# Designing a minibinder against a bacterial GyrI-like small molecule binding domain-containing protein

Target sequence: MQFKLDYKKEFKDLYLPKNEPMLVDVPEMNFIMVDGKGNPNDEGGEYQSAVEILYALSYAIKMSKKGSYNIEGYFEYVVPPLEGLWWVENDDMDFTKKNKFEWTSMIRQPEFVTKEVFEWACSEVLRKKPNIDVSKARLQSFKEGLCVQIMHIGSYDDEPKTVEKLDKYVEDNDLINAISTINEQGIIKRHHEIYLSDPRKTSLDKLKTVIRHPVKSS

Starting binder: DEEDDDRFRRFFFMAQLIVLMSLFQDGEMDEDEFRDEIEDLFDQYNGSYDEFDRLLREFRRYLRERR

Computed backbone of the complex, before any changes:
Amino acid sequence: MQFKLDYKKEFKDLYLPKNEPMLVDVPEMNFIMVDGKGNPNDEGGEYQSAVEILYALSYAIKMSKKGSYNIEGYFEYVVPPLEGLWWVENDDMDFTKKNKFEWTSMIRQPEFVTKEVFEWACSEVLRKKPNIDVSKARLQSFKEGLCVQIMHIGSYDDEPKTVEKLDKYVEDNDLINAISTINEQGIIKRHHEIYLSDPRKTSLDKLKTVIRHPVKSS
Amino acid sequence: DEEDDDRFRRFFFMAQLIVLMSLFQDGEMDEDEFRDEIEDLFDQYNGSYDEFDRLLREFRRYLRERR
Repeated sequence: MQFKLDYKKEFKDLYLPKNEPMLVDVPEMNFIMVDGKGNPNDEGGEYQSAVEILYALSYAIKMSKKGSYNIEGYFEYVVPPLEGLWWVENDDMDFTKKNKFEWTSMIRQPEFVTKEVFEWACSEVLRKKPNIDVSKARLQSFKEGLCVQIMHIGSYDDEPKTVEKLDKYVEDNDLINAISTINEQGIIKRHHEIYLSDPRKTSLDKLKTVIRHPVKSS
Repeated sequence: DEEDDDRFRRFFFMAQLIVLMSLFQDGEMDEDEFRDEIEDLFDQYNGSYDEFDRLLREFRRYLRERR
């Protein structure tokens, strides 16, 4: 098929790190975001609704090329991977309390997705699929800045071992963990996950997840 | 928990698949575009090519029989 911009292939430093810790300077990006709370595994729960909202809006924008709405600067692209910011209510460190999870689910958007384009997409989804509550979504730029990140290969239950590698890297490199700090845009930086697979490892059954933590220089 | 992990990750796949199927059924996407989007989805989640081909064949047959 013809060329499409695939963000994970074009920006490998952001999306395809090694399974060893590395520094990355994350630029400002546009996201469609939906906030919520509760156990992500609940069927019919708030998290599943948020993911449905995100994909409905993302594909409405991508498929605008087939309709009468012309987006200035449009180019062909692959819908980027789902991402999540995660924390526990009141900064409780007990991540076994899945009912206490709070989160922002988000999908990166091309730069051509302006507030006007986003509002059109919301109207389009509302018209075609009125049961999808697009009022829960927002278009938000987010500059995460300096981070450490690592590719996690394996189950969710193994993530603590991977996080230990990140924590050690932060300590060994005189960095300061910046989770729960506020950036210049007033956005609180969090434990960040990006959900994807590495196509070069097609023989593996395990999914791949980028784990990213914001940091500061000491 | 591996069972929770598998259910969580399959949900992302299913959510995208449901959106893509809806677009195709509503005529917003033609068959070639649908195939391309499904291939992108399987590439994203490192799915088996054998299962991809089987799912796509079963889905096409399902749509023809329902028309």

All structures and binding outcomes here are computed predictions, untested by experiment.

## Helix 2 and its flanking loops

What follows for binding from alanine in place of the binder's Glu28, leucine in place of Glu33 and lysine in place of Tyr45?

Prediction: essentially no change, so the parent sequence stays. Salt bridges to the target's Lys128 and Lys66 disappear, as does a backbone hydrogen bond to its Ser197. In a shifted pose, Leu33 lies against the target's Met63, Lys65 and Lys66, which may compensate.

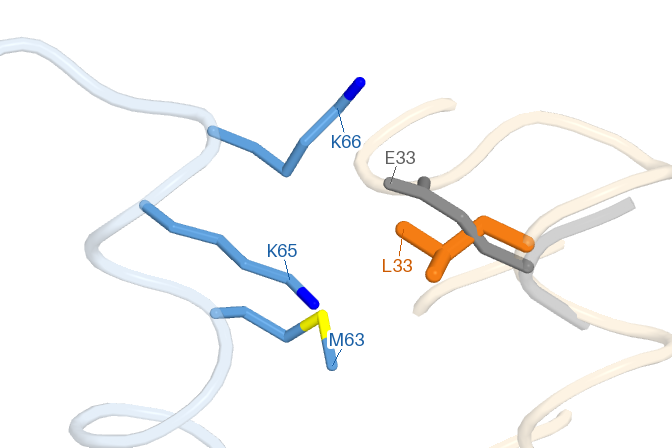
Leucine in place of Glu33 near the target's Met63, Lys65 and Lys66, with the old side chain gray, the new orange and target residues blue. In every panel, a dashed line is a polar contact in that particular model; some don't hold up in repeat predictions, and the text doesn't count them.

How would the binder fare with asparagine in place of Glu28, glutamate in place of Asp36 and lysine in place of Glu37?

Prediction: far worse than the parent sequence, with no reliable binding arrangement. Glu37 pairs with the target's Lys4 and Lys62, so reversing its charge plausibly brings repulsion. Glu28's salt bridge is given up too.

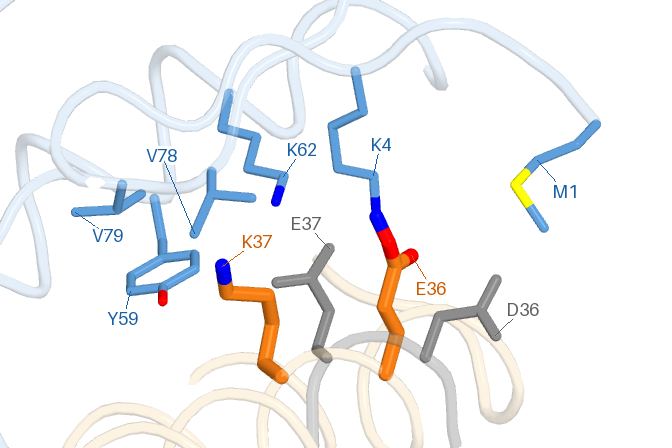
Lysine in place of Glu37 and glutamate in place of Asp36, near the target's Lys4 and Lys62.

Do tyrosine in place of Leu23 and glutamate in place of Asp40 destabilize the complex?

Prediction: no, it becomes more stable, and this candidate becomes the parent sequence. Tyr23 keeps leucine's contact with the target's Tyr59 and adds Met63 and Lys128. Glu40, one carbon longer than aspartate, bridges to the target's Lys62 as well as Lys4. Extra reach at either site could explain the gain.

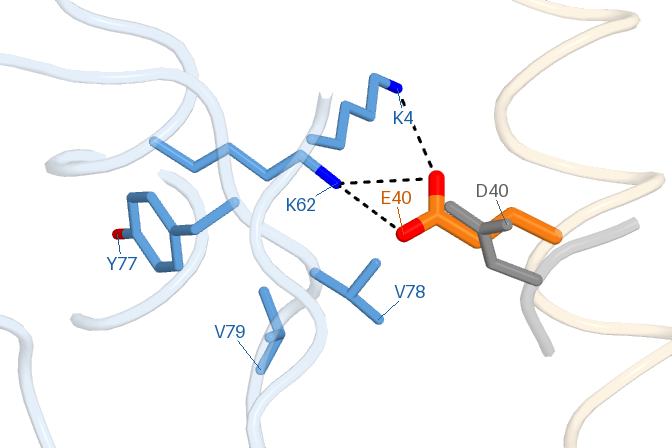
Glutamate in place of Asp40, with the target's Lys4, Lys62 and Val78.

## Along helix 1

Does the binder attach better with arginine in place of Gln16 and methionine in place of Asp26?

Prediction: no, far less well, and no dependable pose emerges. Gln16 hydrogen-bonds to the target's Tyr55 and Tyr59, a fit that longer, charged arginine may spoil. Methionine cannot reproduce Asp26's salt bridge to the target's Lys128.

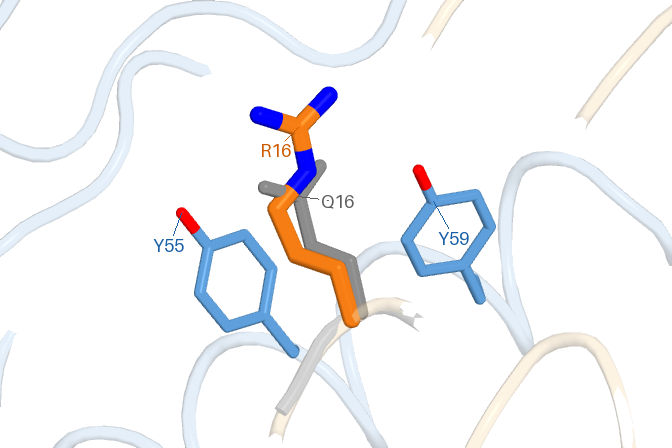
Arginine in place of Gln16, beside the target's Tyr55 and Tyr59.

Keep or cut isoleucine in place of Asp5, phenylalanine in place of Gln16 and tryptophan in place of Glu37?

Prediction: cut; binding worsens sharply and the binder's placement is uncertain. These hydrophobic side chains cannot supply Gln16's hydrogen bonds or Glu37's salt bridges, and Asp5 also hydrogen-bonds to the backbone of the target's Tyr156. Lost polar partnerships are a likely cause.

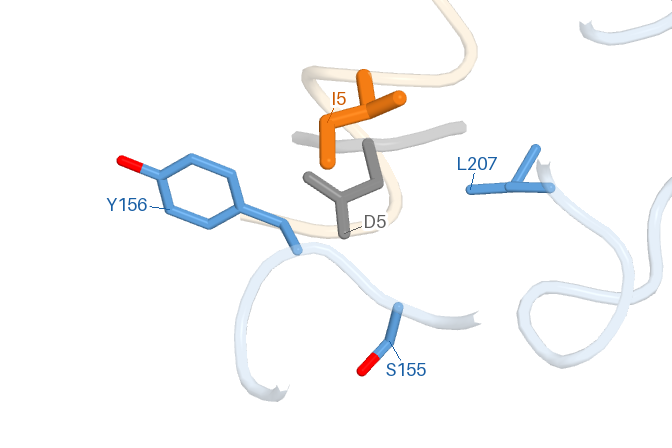
Isoleucine in place of Asp5, near the target's Ser155 and Tyr156.

Is the binder weaker with glutamate in place of Asp5 and phenylalanine in place of Tyr23?

Prediction: yes, much weaker. Glu5 gains contacts but brings its charge close to the target's Asp157. Phe23, lacking a hydroxyl, trades the target's Lys128 for Ala60 and Lys129. Gln16's bond to the target's Tyr55 and Asp26's salt bridge also go, though the contacts hardly explain so large a drop.

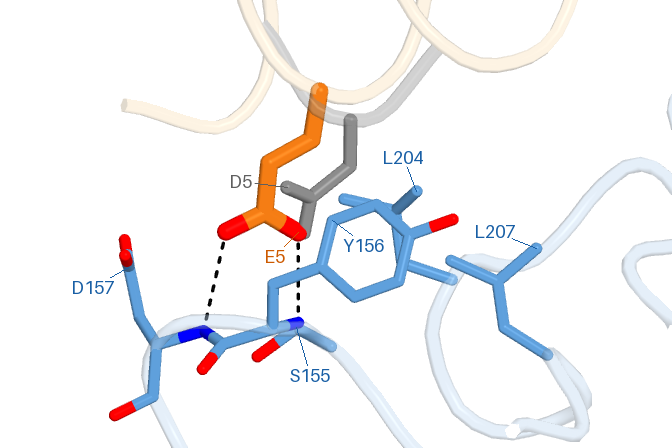
Glutamate in place of Asp5, with the target's Tyr156, Asp157 and Leu204.

What is the effect of lysine in place of Phe8, arginine in place of Glu40 and histidine in place of Tyr45?

Prediction: reduced binding. Phe8 nestles among the target's Pro40, Tyr47, Tyr156 and Tyr195, while lysine retains only Tyr47 and Tyr156. Arg40 faces the target's Lys4 and Lys62 with the same charge, and His45 has no lasting partner. Both poorer packing and repulsion may contribute.

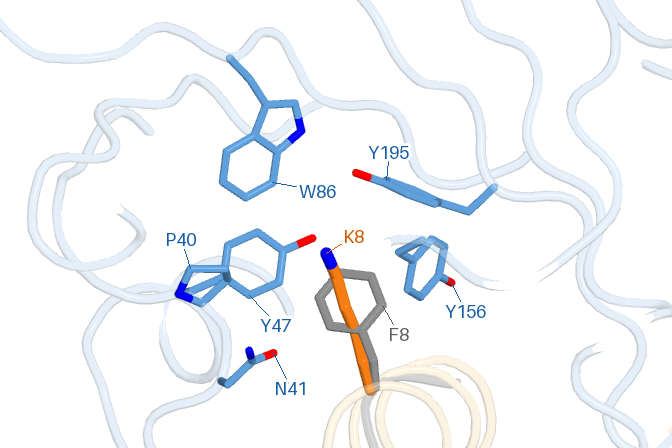
Lysine in place of Phe8, among the target's Pro40, Tyr47, Tyr156 and Tyr195.

How would lysine in place of Arg9, leucine in place of Ala15 and methionine in place of Glu37 compare with the parent sequence?

Prediction: likely worse. Leu15 adds packing against the target's Val51, Glu52 and Tyr55. However, Lys9 only grazes the target's Leu207, where arginine rests, and neutral Met37 forfeits the salt bridges to its Lys4 and Lys62. The added packing apparently cannot compensate.

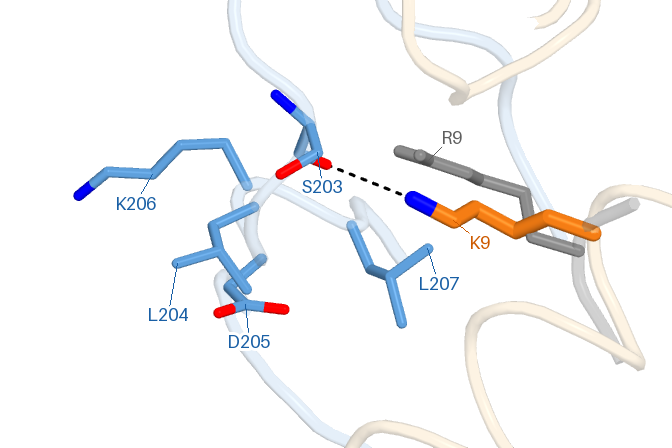
Lysine in place of Arg9, near the target's Leu204 and Leu207.

Do serine in place of Asp5 and arginine in place of both Glu37 and Gln44 loosen the association?

Prediction: yes, it becomes less stable. The pose shifts, although Ser5 preserves aspartate's contacts. Arg44 loses a backbone hydrogen bond to the target's Ser197, and Arg37 sets a positive charge beside its Lys4 and Lys62, probably another unfavorable pairing.

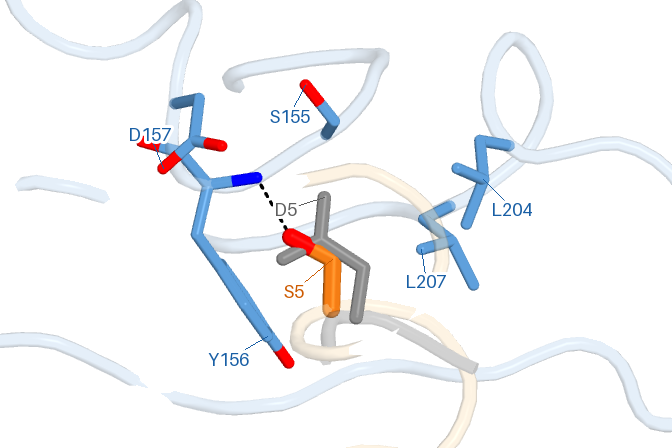
Serine in place of Asp5, beside the target's Ser155 and Tyr156.

Does attachment improve with tryptophan in place of both Arg9 and Tyr23, and arginine in place of Leu20?

Prediction: no, it declines. Trp9 adds the target's Tyr195 and Leu196, and Arg20 hydrogen-bonds to its Tyr59. But Trp23 trades the target's Lys128 for Ala60, and the binder's Phe12 leaves the target's Tyr47 and Val51. The added bulk may unsettle the helix's fit.

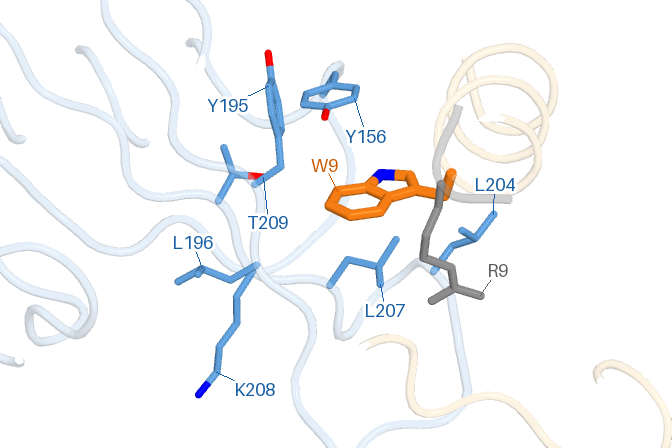
Tryptophan in place of Arg9, with the target's Tyr195, Leu196 and Leu207.

## Helix 1 and the loop after helix 2

What is the call on isoleucine in place of Arg7, aspartate in place of Ser22 and glutamate in place of Asn46?

Prediction: keep; binding improves, making this the parent sequence. Ile7 touches the target's Asn41 and bonds to it through the backbone, where arginine had no stable partner. Asp22 and Glu46 form salt bridges with the target's Lys129 and Lys208, suggesting that charge matching helps. The pose shifts, with the binder's Arg9 now reaching the target's Glu159 and Thr209.

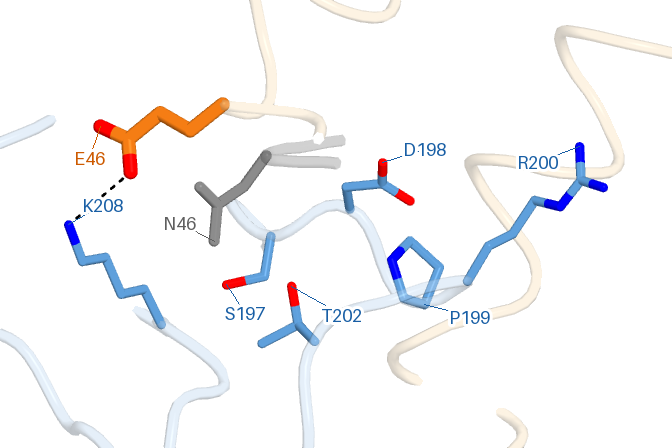
Glutamate in place of Asn46, near the target's Ser197, Asp198 and Lys208.

Is binding weaker with tyrosine in place of Arg9, leucine in place of Tyr45 and glutamine in place of Tyr49?

Prediction: yes, weaker. Tyr9 rests on the target's Pro199 and Leu207, giving up arginine's hydrogen bonds and its salt bridge to Glu159. Leu45 loses tyrosine's hold on the target's Leu196 and Asp198. Position 49 stays unengaged, so the other substitutions seem likelier causes.

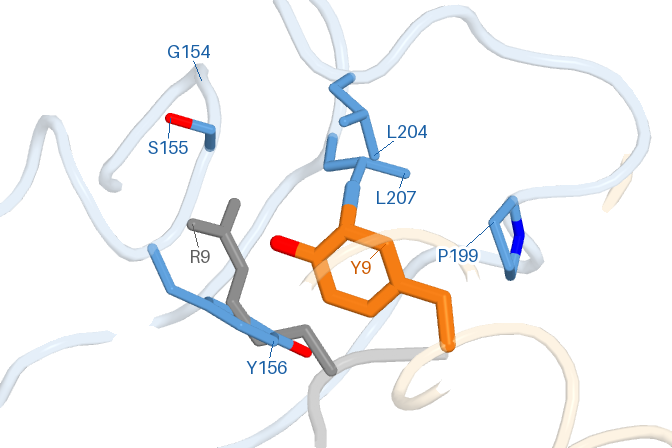
Tyrosine in place of Arg9 near the target's Pro199 and Leu207, with the old binder laid onto the new pose.

What do asparagine in place of Val19 and lysine in place of Glu31 do to binding?

Prediction: they reduce it. Val19 sits against the target's Tyr55 and Tyr59. Asparagine gains a hydrogen bond to its Lys129 but loses Tyr55, perhaps a poor trade on an aromatic surface. Position 31 makes no persistent contact, though its charge reversal could still matter.

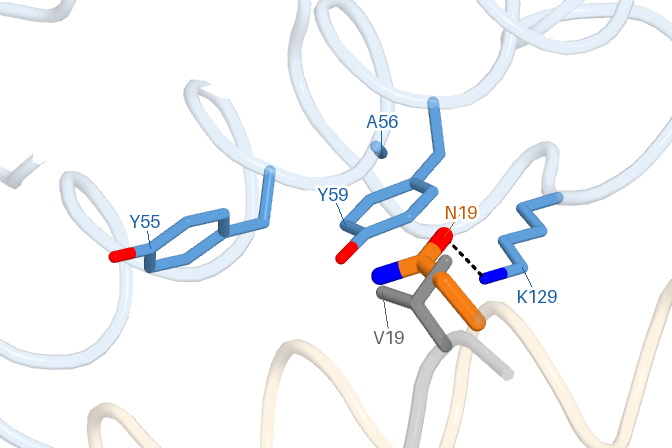
Asparagine in place of Val19, with the target's Tyr55, Tyr59 and Lys129.

How would the binder fare with tyrosine in place of Arg9, serine in place of Arg10 and leucine in place of Tyr45?

Prediction: likely worse than the parent sequence. Tyr9 now hydrogen-bonds to the target's Tyr156 and Thr209, but cannot replace the salt bridge to Glu159. Ser10 only brushes the target's Pro199, and Leu45 loses a backbone bond to its Asp198. The recurring substitutions at 9 and 45 are the natural suspects.

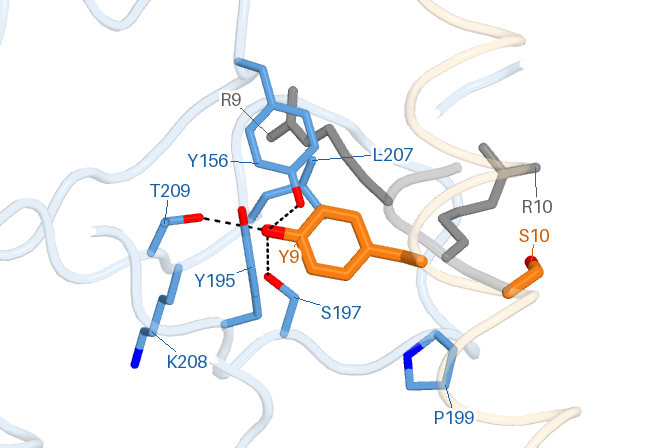
Tyrosine in place of Arg9 and serine in place of Arg10 near the target's Tyr156, Pro199 and Thr209, with the old binder laid onto the new pose.

Do serine in place of Asp5, tryptophan in place of Leu20 and glutamate in place of Tyr45 destabilize the complex?

Prediction: yes, greatly. Ser5 exchanges a salt bridge with the target's Lys98 for hydrogen bonds to Asn41 and Asp157. Trp20 stays on the target's Tyr59, adding a hydrogen bond. Glu45 loses all of tyrosine's contacts, possibly repelled by the target's Asp198.

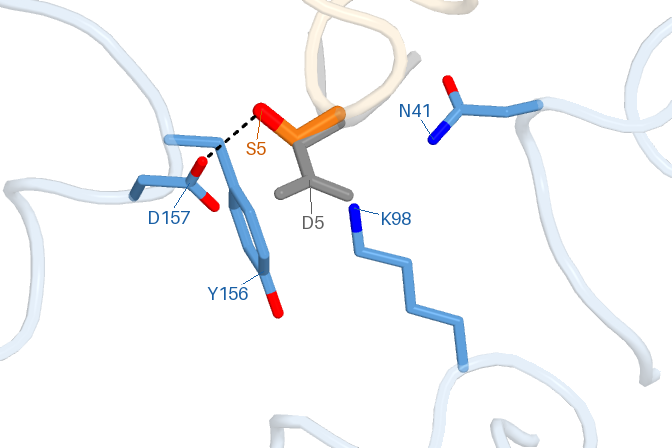
Serine in place of Asp5, with the target's Asn41, Lys98 and Asp157.

Does the binder attach better with lysine in place of Ile7, serine in place of Arg10 and glutamine in place of Phe12?

Prediction: yes, and all three substitutions are kept. Lys7 retains the contact with the target's Asn41 and adds a salt bridge to Glu43. Small, neutral Ser10 fits against the target's Pro199 and Arg200, perhaps more comfortably than arginine. Gln12 keeps the target's Tyr55 and Leu82 but loses Tyr195. Their individual contributions cannot be separated.

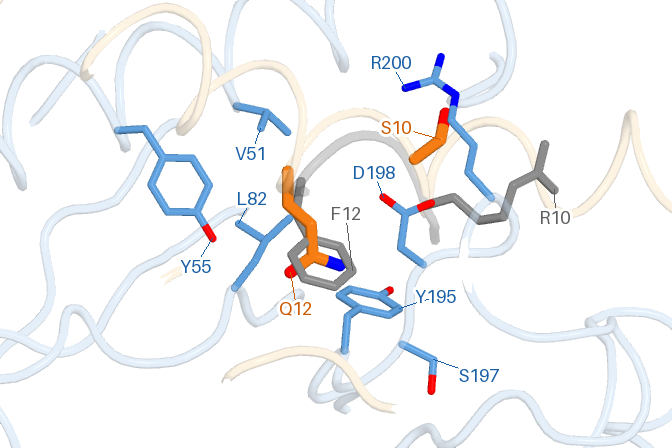
Glutamine in place of Phe12 and serine in place of Arg10, with the target's Tyr55, Leu82 and Arg200.

## What the target wants

That last candidate is the best overall, with a confidently modelled interface and predicted binding far better than at the start.

Final binder: DEEDDDKFRSFQFMAQLIVLMDYFQDGEMDEDEFRDEIEELFDQYEGSYDEFDRLLREFRRYLRERR

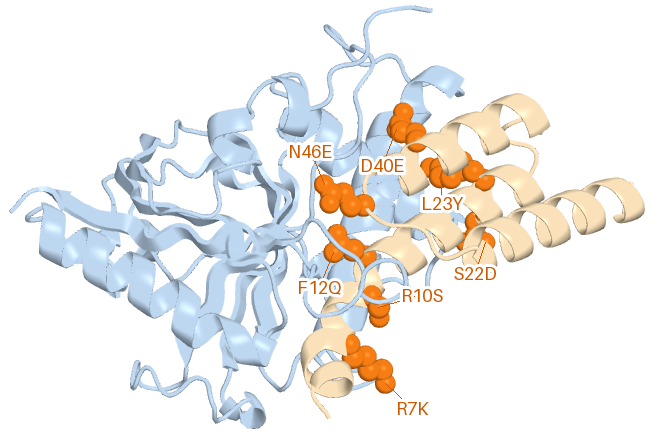
The final complex, with the target pale blue, the binder pale orange and side chains that differ from the start as orange spheres.

Substitutions always came in groups, so advice on single positions is inference. The predictions favor acidic binder residues facing target lysines: Glu37 and Glu40 at the Lys4 and Lys62 patch, Asp22 at Lys129, Glu46 at Lys208 and Asp5 at Lys98. They favor basic residues opposite target acids, with Lys7 at Glu43 and Arg9 at Glu159.

Along helix 1, they favor aromatic Phe8 against the target's Tyr47 and Tyr195, polar Gln16 and nonpolar Val19 by its Tyr55 and Tyr59, and Tyr23 on its Met63. In the loop, the binder's Tyr45 is worth keeping, while position 12 can do without a ring.

The predictions argue against positive charge at binder positions 37 and 40, against replacing Arg9 or Gln16, and against trading polar partnerships for hydrophobic bulk.